The target is a CBS domain-containing protein from an unclassified Bdellovibrio.

Target sequence: MTAIEPAHAKDVMTKKVVTIPVGRSLEDAVEVMRDLRVRHLPIVDNQGAIVGVLTSKDFSYLKDLSKFHVETFMSVPVEWVDEDTPLRQAILRMIEKKISCLLISDERRELAGIITAEDLLWFLAQHLEKEEKKHSPLTILDVQSLDEIANQISLTGL

Starting minibinder sequence: MKLTEDDIQKALRLYRAFKESPDDEDVQEQYARYAANEFGLDEDELYYNFKNMSEEEFEEWLKEQ

Folding the sequences together gives this model.
Amino acid sequence: MTAIEPAHAKDVMTKKVVTIPVGRSLEDAVEVMRDLRVRHLPIVDNQGAIVGVLTSKDFSYLKDLSKFHVETFMSVPVEWVDEDTPLRQAILRMIEKKISCLLISDERRELAGIITAEDLLWFLAQHLEKEEKKHSPLTILDVQSLDEIANQISLTGL
Amino acid sequence: MKLTEDDIQKALRLYRAFKESPDDEDVQEQYARYAANEFGLDEDELYYNFKNMSEEEFEEWLKEQ
């Protein structure tokens, strides 16, 4: 069985992380998320620290999003792993914590990137595509292998 | 149906925002509606509890949901 290790958080993270300050309206945040096509928006305080993450929601039933502040609706705590964290460990952290977003820190403990559950699904889809190509159509040189498969099918009653 | 600790903390932030908006009943109603949708709770009960419970009573009530 092919393991995904030694892939690390830095190999799949999105490096250009857009943030929004505490005190900004939910309207501003929804606009940013729509315009930049992001579903997770880290919230920063006036000292630059990440204090939570706002996740894309259908807010259409709320009236006048300008009256609501991002920090009221954010998810806390923010989960961090370092960029050298094995991807398997990052995935298990997300499953255990029931979260869809991890922030990635660099050697200086600064924000280096973000990993989302969507990113991991895309990474998995690419891996599965590569595995499908490895099992591409048989060639004439595989005639003996076809005989072996046929014999196995007969033995299983297929 | 069962609220996680993170769900409880988010509901408490909504509770505080509700209490900090005493003069805007439309905003208060919208906090209750959002929380009801987010946590799968009854909107009218949630509005009543936001309005009438202390933070400690509300947190205890949340833990029972």
């Amino acid at each position: 069985m092919t393991a995904i290790e030694p892939a690390h958080a830095k190999d799949v993270m999105t490096k250009k992380v857009v943030t929004i300050p505490v005190g900004r309206s939910l309207e501003d945040a929804v606009e940013v998320m729509r315009d930049l096509r992001v579903r997770h928006l880290p919230i920063v305080d006036n000292q630059g620290a990440i204090v939570g993450v706002l996740t894309s929601k259908d807010f259409s039933y709320l009236k006048d999003l300008s009256k609501f502040h991002v920090e009221t609706f954010m998810s806390v705590p923010v989960e961090w792993v370092d960029e050298d964290t094995p991807l398997r460990q990052a995935i298990l952290r997300m499953i255990e914590k029931k979260i869809s977003c991890l922030l990635i820190s660099d050697e200086r403990r600064e924000l280096a990137g973000i990993i989302t559950a969507e990113d991991l699904l895309w990474f998995l889809a690419q891996h599965l595509e590569k595995e499908e190509k490895k099992h591409s159509p048989l060639t004439i040189l595989d005639v003996q292998s076809l005989d072996e498969i046929a014999n196995q099918i007969s033995l299983t009653g297929l | 149906m069962k609220l996680t600790e993170d769900d409880i903390q988010k509901a408490l932030r909504l509770y505080r925002a509700f209490k900090e908006s005493p003069d805007d009943e439309d905003v208060q109603e919208q906090y209750a509606r959002y929380a009801a949708n987010e946590f799968g709770l009854d909107e009218d009960e949630l509005y009543y509890n936001f309005k009438n419970m202390s933070e400690e009573e509300f947190e205890e009530w949340l833990k029972e949901q």

All structures and binding effects described here are predicted by computation, not measured.

## Q30->F and Y34->H

Do the binder swaps Q30->F and Y34->H affect binding? They seem to: predicted binding is far weaker than for the starting design, which remains the running best.

Both positions lie in the binder's second helix. Q30 hydrogen-bonds to the backbone of target K63 and rests against L62, K63 and F68, while binder Y34 meets target F59, Y61, L62 and F73. Phenylalanine cannot make that hydrogen bond, and histidine offers less hydrophobic surface. Either could explain why the mutant cannot be placed reliably.

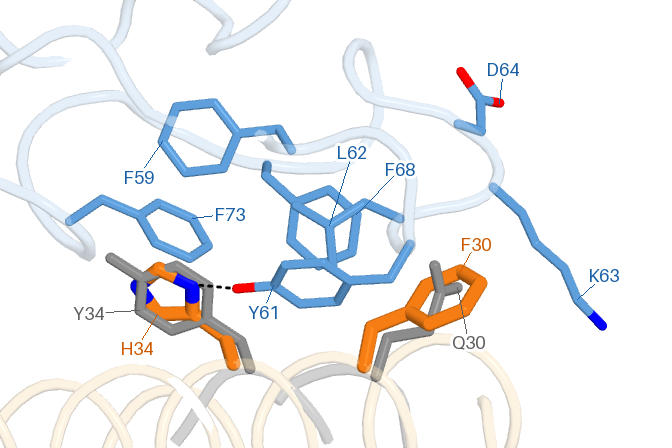
Q30->F and Y34->H, with old side chains gray, new ones orange, and target residues including Y61, K63, F68 and F73 blue. Dashes in these pictures mark polar contacts in a single prediction; some don't hold up in repeat predictions, and the text doesn't count them.

## D6->Q and D24->R

Is the mutant with D6->Q and D24->R predicted to bind more strongly? No, it appears to bind far more weakly.

Binder D6, in the first helix, only grazes target V76 and P77, but D24, in a binder loop, forms a salt bridge with target K67. No dependable binding arrangement emerges after the swaps. Arginine would put positive charge beside that lysine, making it the likelier cause.

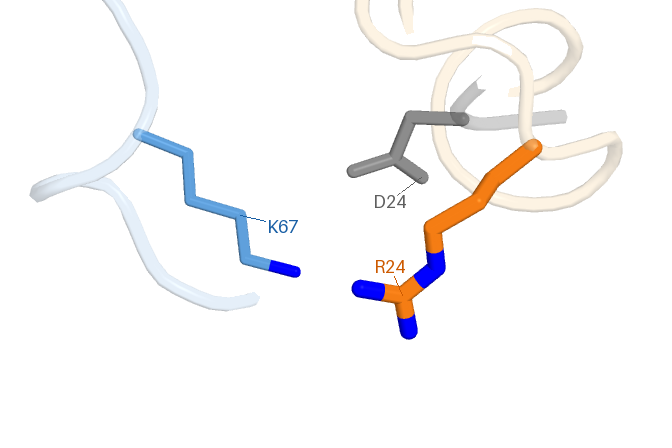
D24->R beside target K67, with the mutant overlaid on the earlier pose.

## R13->K and Q30->E

Do R13->K and Q30->E make this a better binder? No, the prediction is a much worse one.

In the binder's first helix, K13 keeps arginine's hydrogen bond to the target's M74 backbone but shifts from target V76 to T72. Binder E30 retains the bond to target K63 while losing L62. Elsewhere, binder K10 loses its backbone hydrogen bond and packing with target F73, and binder R33 approaches the similarly charged target K63. Even conservative swaps seem able to unsettle their neighbours.

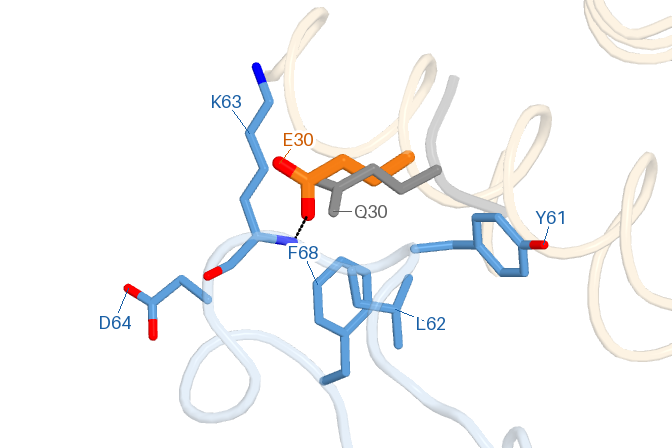
Q30->E with target L62, K63, D64 and F68.

## V27->K and Y31->R

Do V27->K and Y31->R compromise recognition of the target? Yes, predicted recognition suffers severely.

From the binder's second helix, V27 lies against target K67 and F68, and Y31 against target F68 and F73. The mutant has no convincing docked position, plausibly because burying positive charges against these aromatic rings, close to a lysine, is costly.

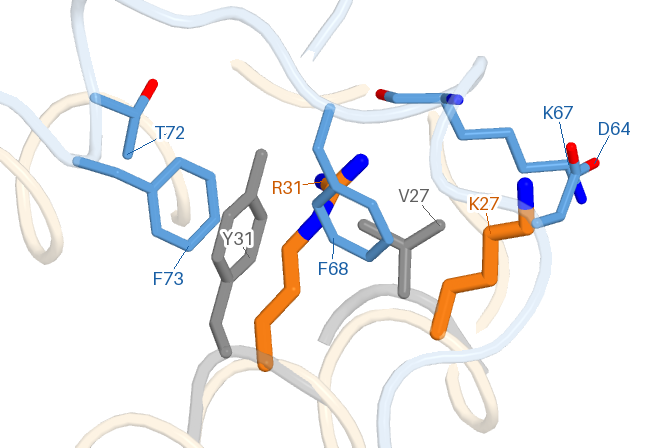
V27->K and Y31->R near target K67, F68 and F73, overlaid on the earlier pose.

## R13->I and E38->S

Would passing over R13->I and E38->S mean missing a better binder? No, computed binding declines steeply.

Isoleucine cannot reproduce the hydrogen bond from binder R13 to the target's M74 backbone. Serine cannot replace the salt bridge from E38, in the binder's second helix, to target K57. Either loss may matter, but the mutant's placement is too uncertain to tell.

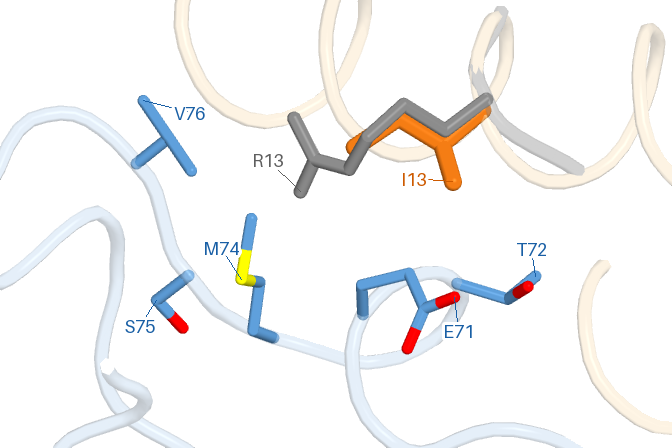
R13->I near target E71, M74 and V76, overlaid on the earlier pose.

## L14->V and Y31->L

What is the verdict on L14->V and Y31->L? The pair is predicted to be beneficial, and this mutant becomes the running best.

L14, in the binder's first helix, sits against target T72 and F73, whereas valine just brushes T72. Binder L31 keeps tyrosine's contact with target F68 but not F73. Binder R13 gains a hydrogen bond to the target's E71 backbone, while binder Y34 loses target F59. Smaller hydrophobic side chains may let the helices settle better, though neither swap can be credited alone.

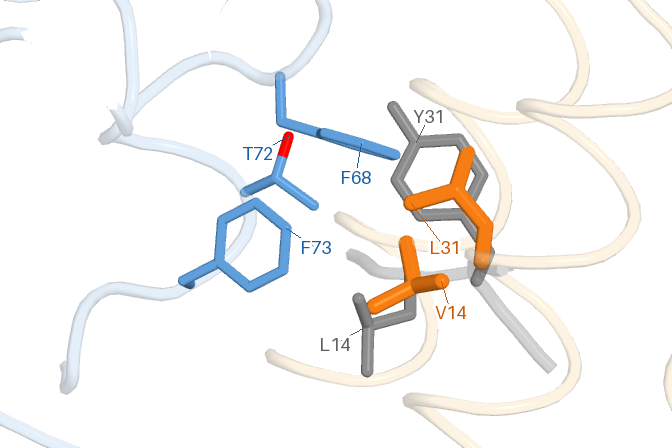
L14->V and Y31->L with target F68, T72 and F73.

## D6->R and A17->L

Do D6->R and A17->L affect binding? They don't appear to: predicted binding is about the same, so neither is carried forward.

Both sit in the binder's first helix. Where D6 rests on target P77, arginine hydrogen-bonds to the target's V76 and P77 backbone and forms a salt bridge with E79. Binder L17 adds target F68 to alanine's contact with T72. The interface looks richer, so the contacts do not explain the lack of gain.

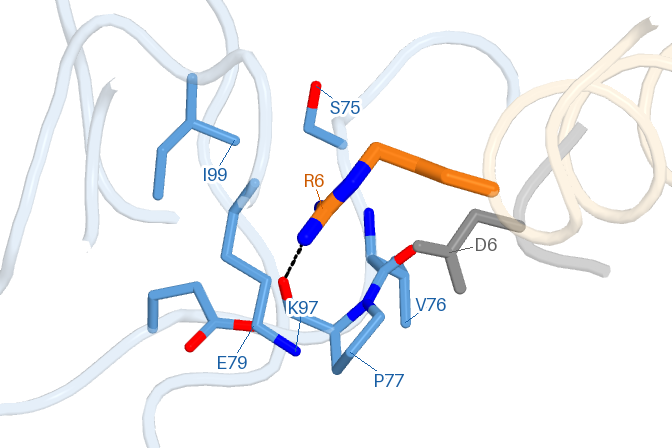
D6->R with target V76, P77 and E79.

## K10->L and V27->Y

Is the mutant with K10->L and V27->Y predicted to bind more strongly? No, it appears far weaker than the running best.

K10, in the binder's first helix, lies along target F73 and hydrogen-bonds to its backbone. Leucine would relieve a like-charge approach to target K57 but forfeit that bond. Tyrosine may also crowd binder V27's place against target K67 and F68. With no reliable complex, both explanations remain tentative.

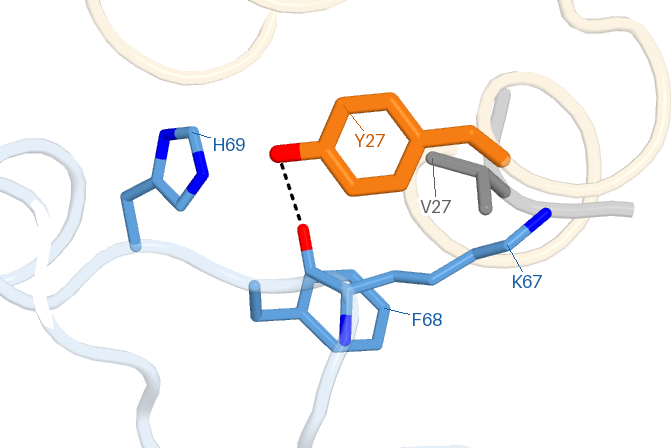
V27->Y with target K67, F68 and H69.

## D26->L and Y34->I

Do D26->L and Y34->I make this a better binder? No, it is expected to be much worse.

D26, in the binder's second helix, has no lasting target contact, while binder Y34 leans on target F73. The mutant finds no well-defined position. Replacing the flat ring with branched isoleucine is the more obvious suspect, although removing the aspartate could contribute.

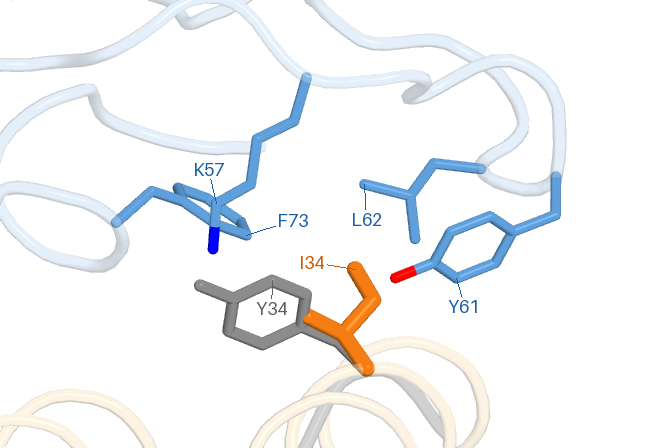
Y34->I near target Y61, L62 and F73, overlaid on the earlier pose.

## R33->H and Y34->R

Do R33->H and Y34->R compromise recognition? Yes, modelled recognition is much poorer.

R33, in the binder's second helix, rests against target Y61, and histidine loses that contact. Binder R34 still reaches target F73, adds D58 and L62, and hydrogen-bonds to the D58 backbone. These additions may not repay the lost contact or the cost of placing a charge among hydrophobic side chains.

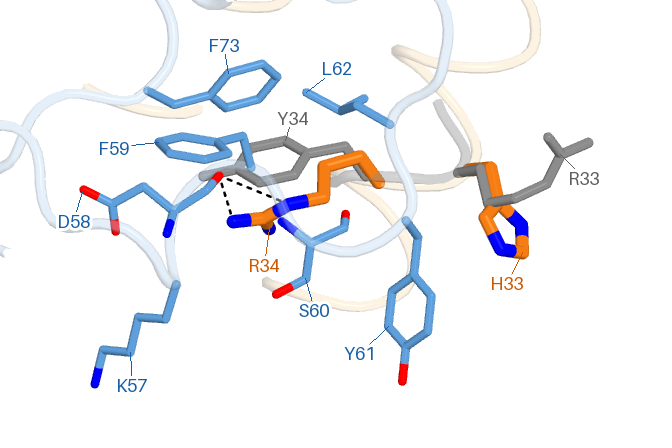
R33->H and Y34->R with target D58, Y61, L62 and F73.

## V14->Q and D24->W

Would leaving out V14->Q and D24->W mean missing a better binder? No, predicted binding falls sharply.

Glutamine puts a longer, polar side chain where binder V14 skims target T72. Tryptophan removes binder D24's salt bridge with target K67. As with D24->R, no trustworthy complex results, which suggests the bridge matters, though neither swap at that position is tested alone.

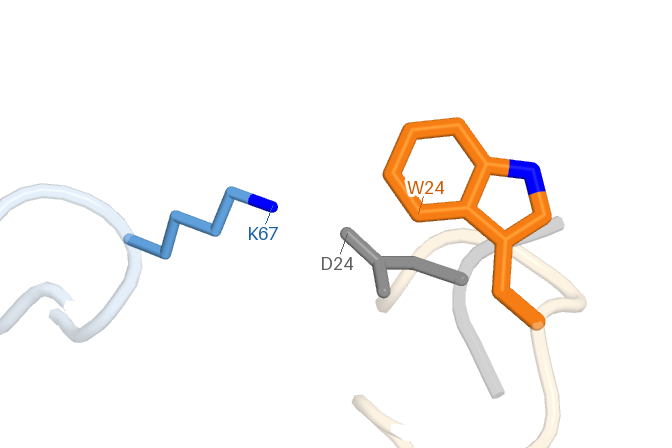
D24->W beside target K67, overlaid on the earlier pose.

## V14->Y and N37->I

What is the verdict on V14->Y and N37->I? They are predicted to be strongly detrimental.

Binder Y14 engages target T72 and F73 more fully than valine, but binder K10 loses its hydrogen bond to the F73 backbone. In the binder's second helix, I37 gives up asparagine's faint contact with target Y61. Although binder Y34 gains contacts with target F59 and L62, the bulky new ring may push the first helix out of position.

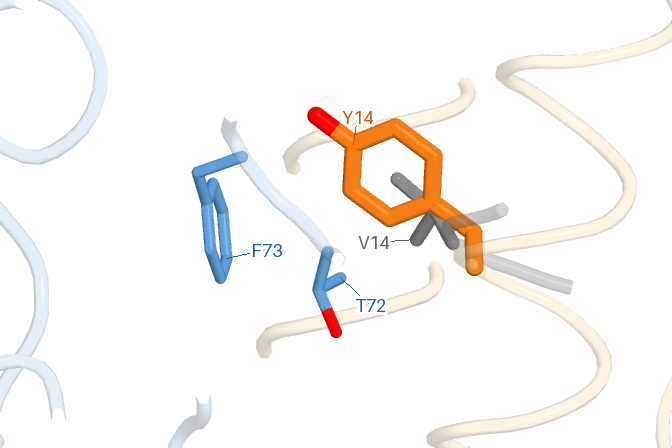
V14->Y with target T72 and F73.

## R13->Y and V27->I

Do R13->Y and V27->I affect binding? They seem to: computed binding weakens greatly.

Binder I27 meets target K67 and F68 just as valine does. Binder Y13 lies against target E71 and M74 but lacks arginine's hydrogen bonds to their backbone, and binder K10 loses its hold on target F73. The changed contacts point toward the arginine swap without proving it responsible.

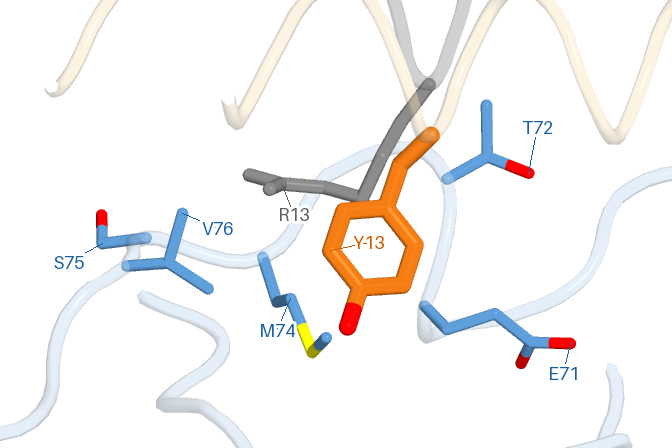
R13->Y with target E71, M74 and V76.

## D26->W and Y34->I

Is the mutant with D26->W and Y34->I predicted to bind more strongly? No, it appears to bind much more weakly.

Binder D26 has no stable target contact to lose, whereas isoleucine again removes the binder ring that meets target F73. The mutant's position is unresolved. A similar result with leucine or tryptophan at position 26 casts suspicion on Y34->I, but both mutants also lose the aspartate.

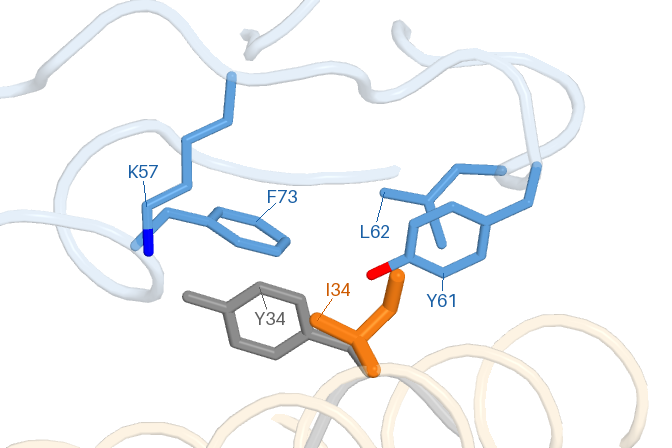
Y34->I beside target K57, Y61, L62 and F73, overlaid on the earlier pose.

## D6->P and N37->R

Do D6->P and N37->R make this a better binder? Yes, they are predicted to, and both join the running best.

Binder P6 keeps aspartate's contact with target P77. Binder R37 lies against target Y61, which asparagine hardly reaches. Proline offers a nonpolar surface and can be tolerated near a helix's start, while arginine can stack on an aromatic ring. Either or both could supply the gain.

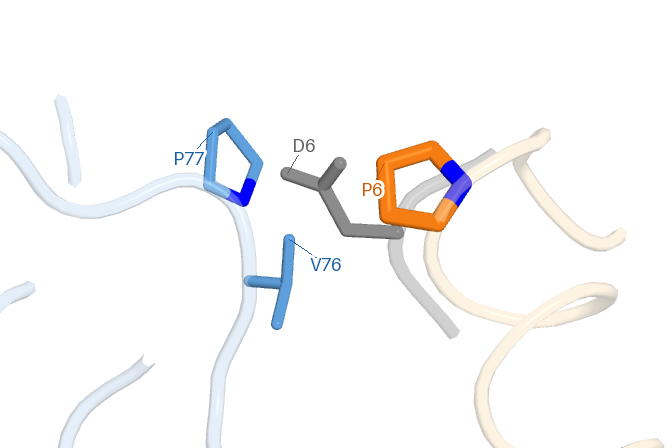
D6->P with target V76 and P77.

## R33->L and Y34->G

Do R33->L and Y34->G compromise recognition? Yes, predicted recognition drops far below that of the running best.

Leucine loses binder R33's light contact with target Y61. Glycine removes binder Y34's ring from target F73 and only grazes Y61, and binder R37 also comes away from Y61. Glycine probably leaves a gap and may loosen the second helix.

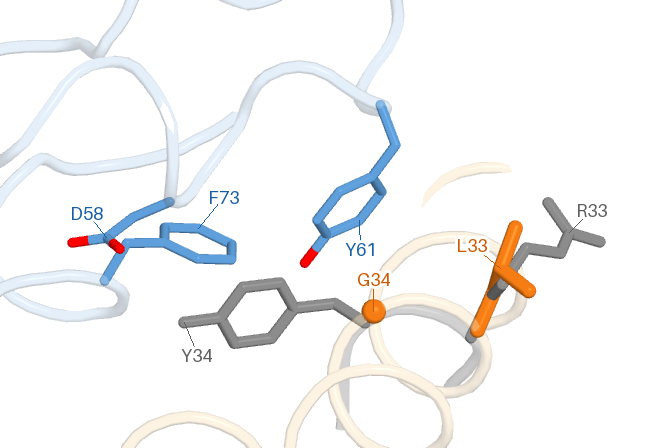
R33->L and Y34->G with target D58, Y61 and F73.

## R13->K and V14->L

Would skipping R13->K and V14->L mean missing a better binder? No, modelled binding declines, and the running best stands.

Binder K13 only skims the target, losing arginine's hydrogen bonds to the target's E71 and M74 backbone. Binder L14 reaches target F73 where valine brushes T72, and binder Y34 gains target D58 and L62. The extra contacts apparently do not make up for arginine's forked hydrogen-bonding group, though the larger leucine may itself contribute to the decline.

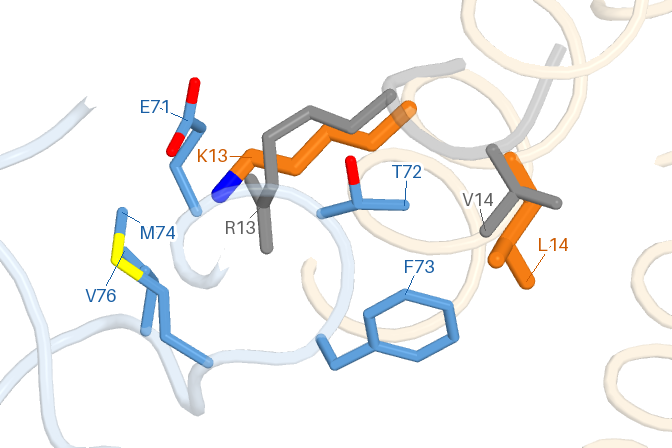
R13->K and V14->L with target E71, T72, F73 and M74.

## The overall best

The best design carries D6->P, L14->V, Y31->L and N37->R. It is predicted to bind far better than the start, with a confidently modelled interface.

Final sequence: MKLTEPDIQKALRVYRAFKESPDDEDVQEQLARYAAREFGLDEDELYYNFKNMSEEEFEEWLKEQ

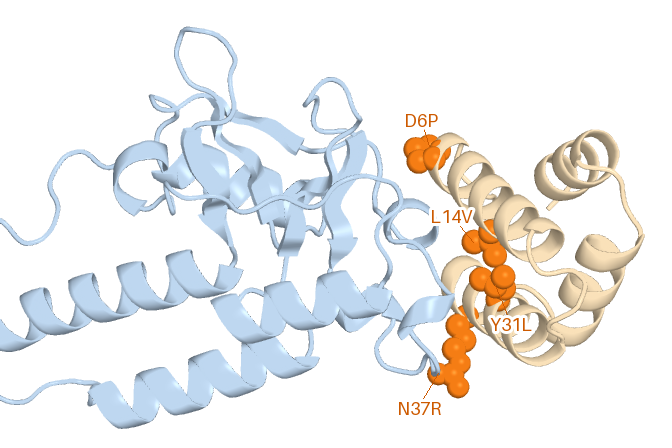
The whole final complex, with the target pale blue, the binder pale orange and side chains that differ from the start as orange spheres.

## What this target wants

The predictions favor a binder that covers the target's aromatic residues. Binder V27 and Q30 meet target F68, binder L31 spans F68 and F73 in the final complex, and binder Y34 and R37 rest on target F73 and Y61 respectively. Valine at binder position 14 with leucine at 31 is a favored pairing, as is proline at 6, against target P77, with arginine at 37.

Around this patch, they favor hydrogen-bond donors that reach the target's backbone: binder K10 to F73, R13 to E71 and M74, and Q30 to K63. They also favor an acidic side chain at binder position 24, facing target K67.

Because swaps come in pairs, these single-position preferences are inferences. The predictions argue against replacing binder R13, D24 or Y34, putting positive charges at 27 and 31, or enlarging V14. Added contacts are best avoided when they cost the existing backbone hydrogen bonds.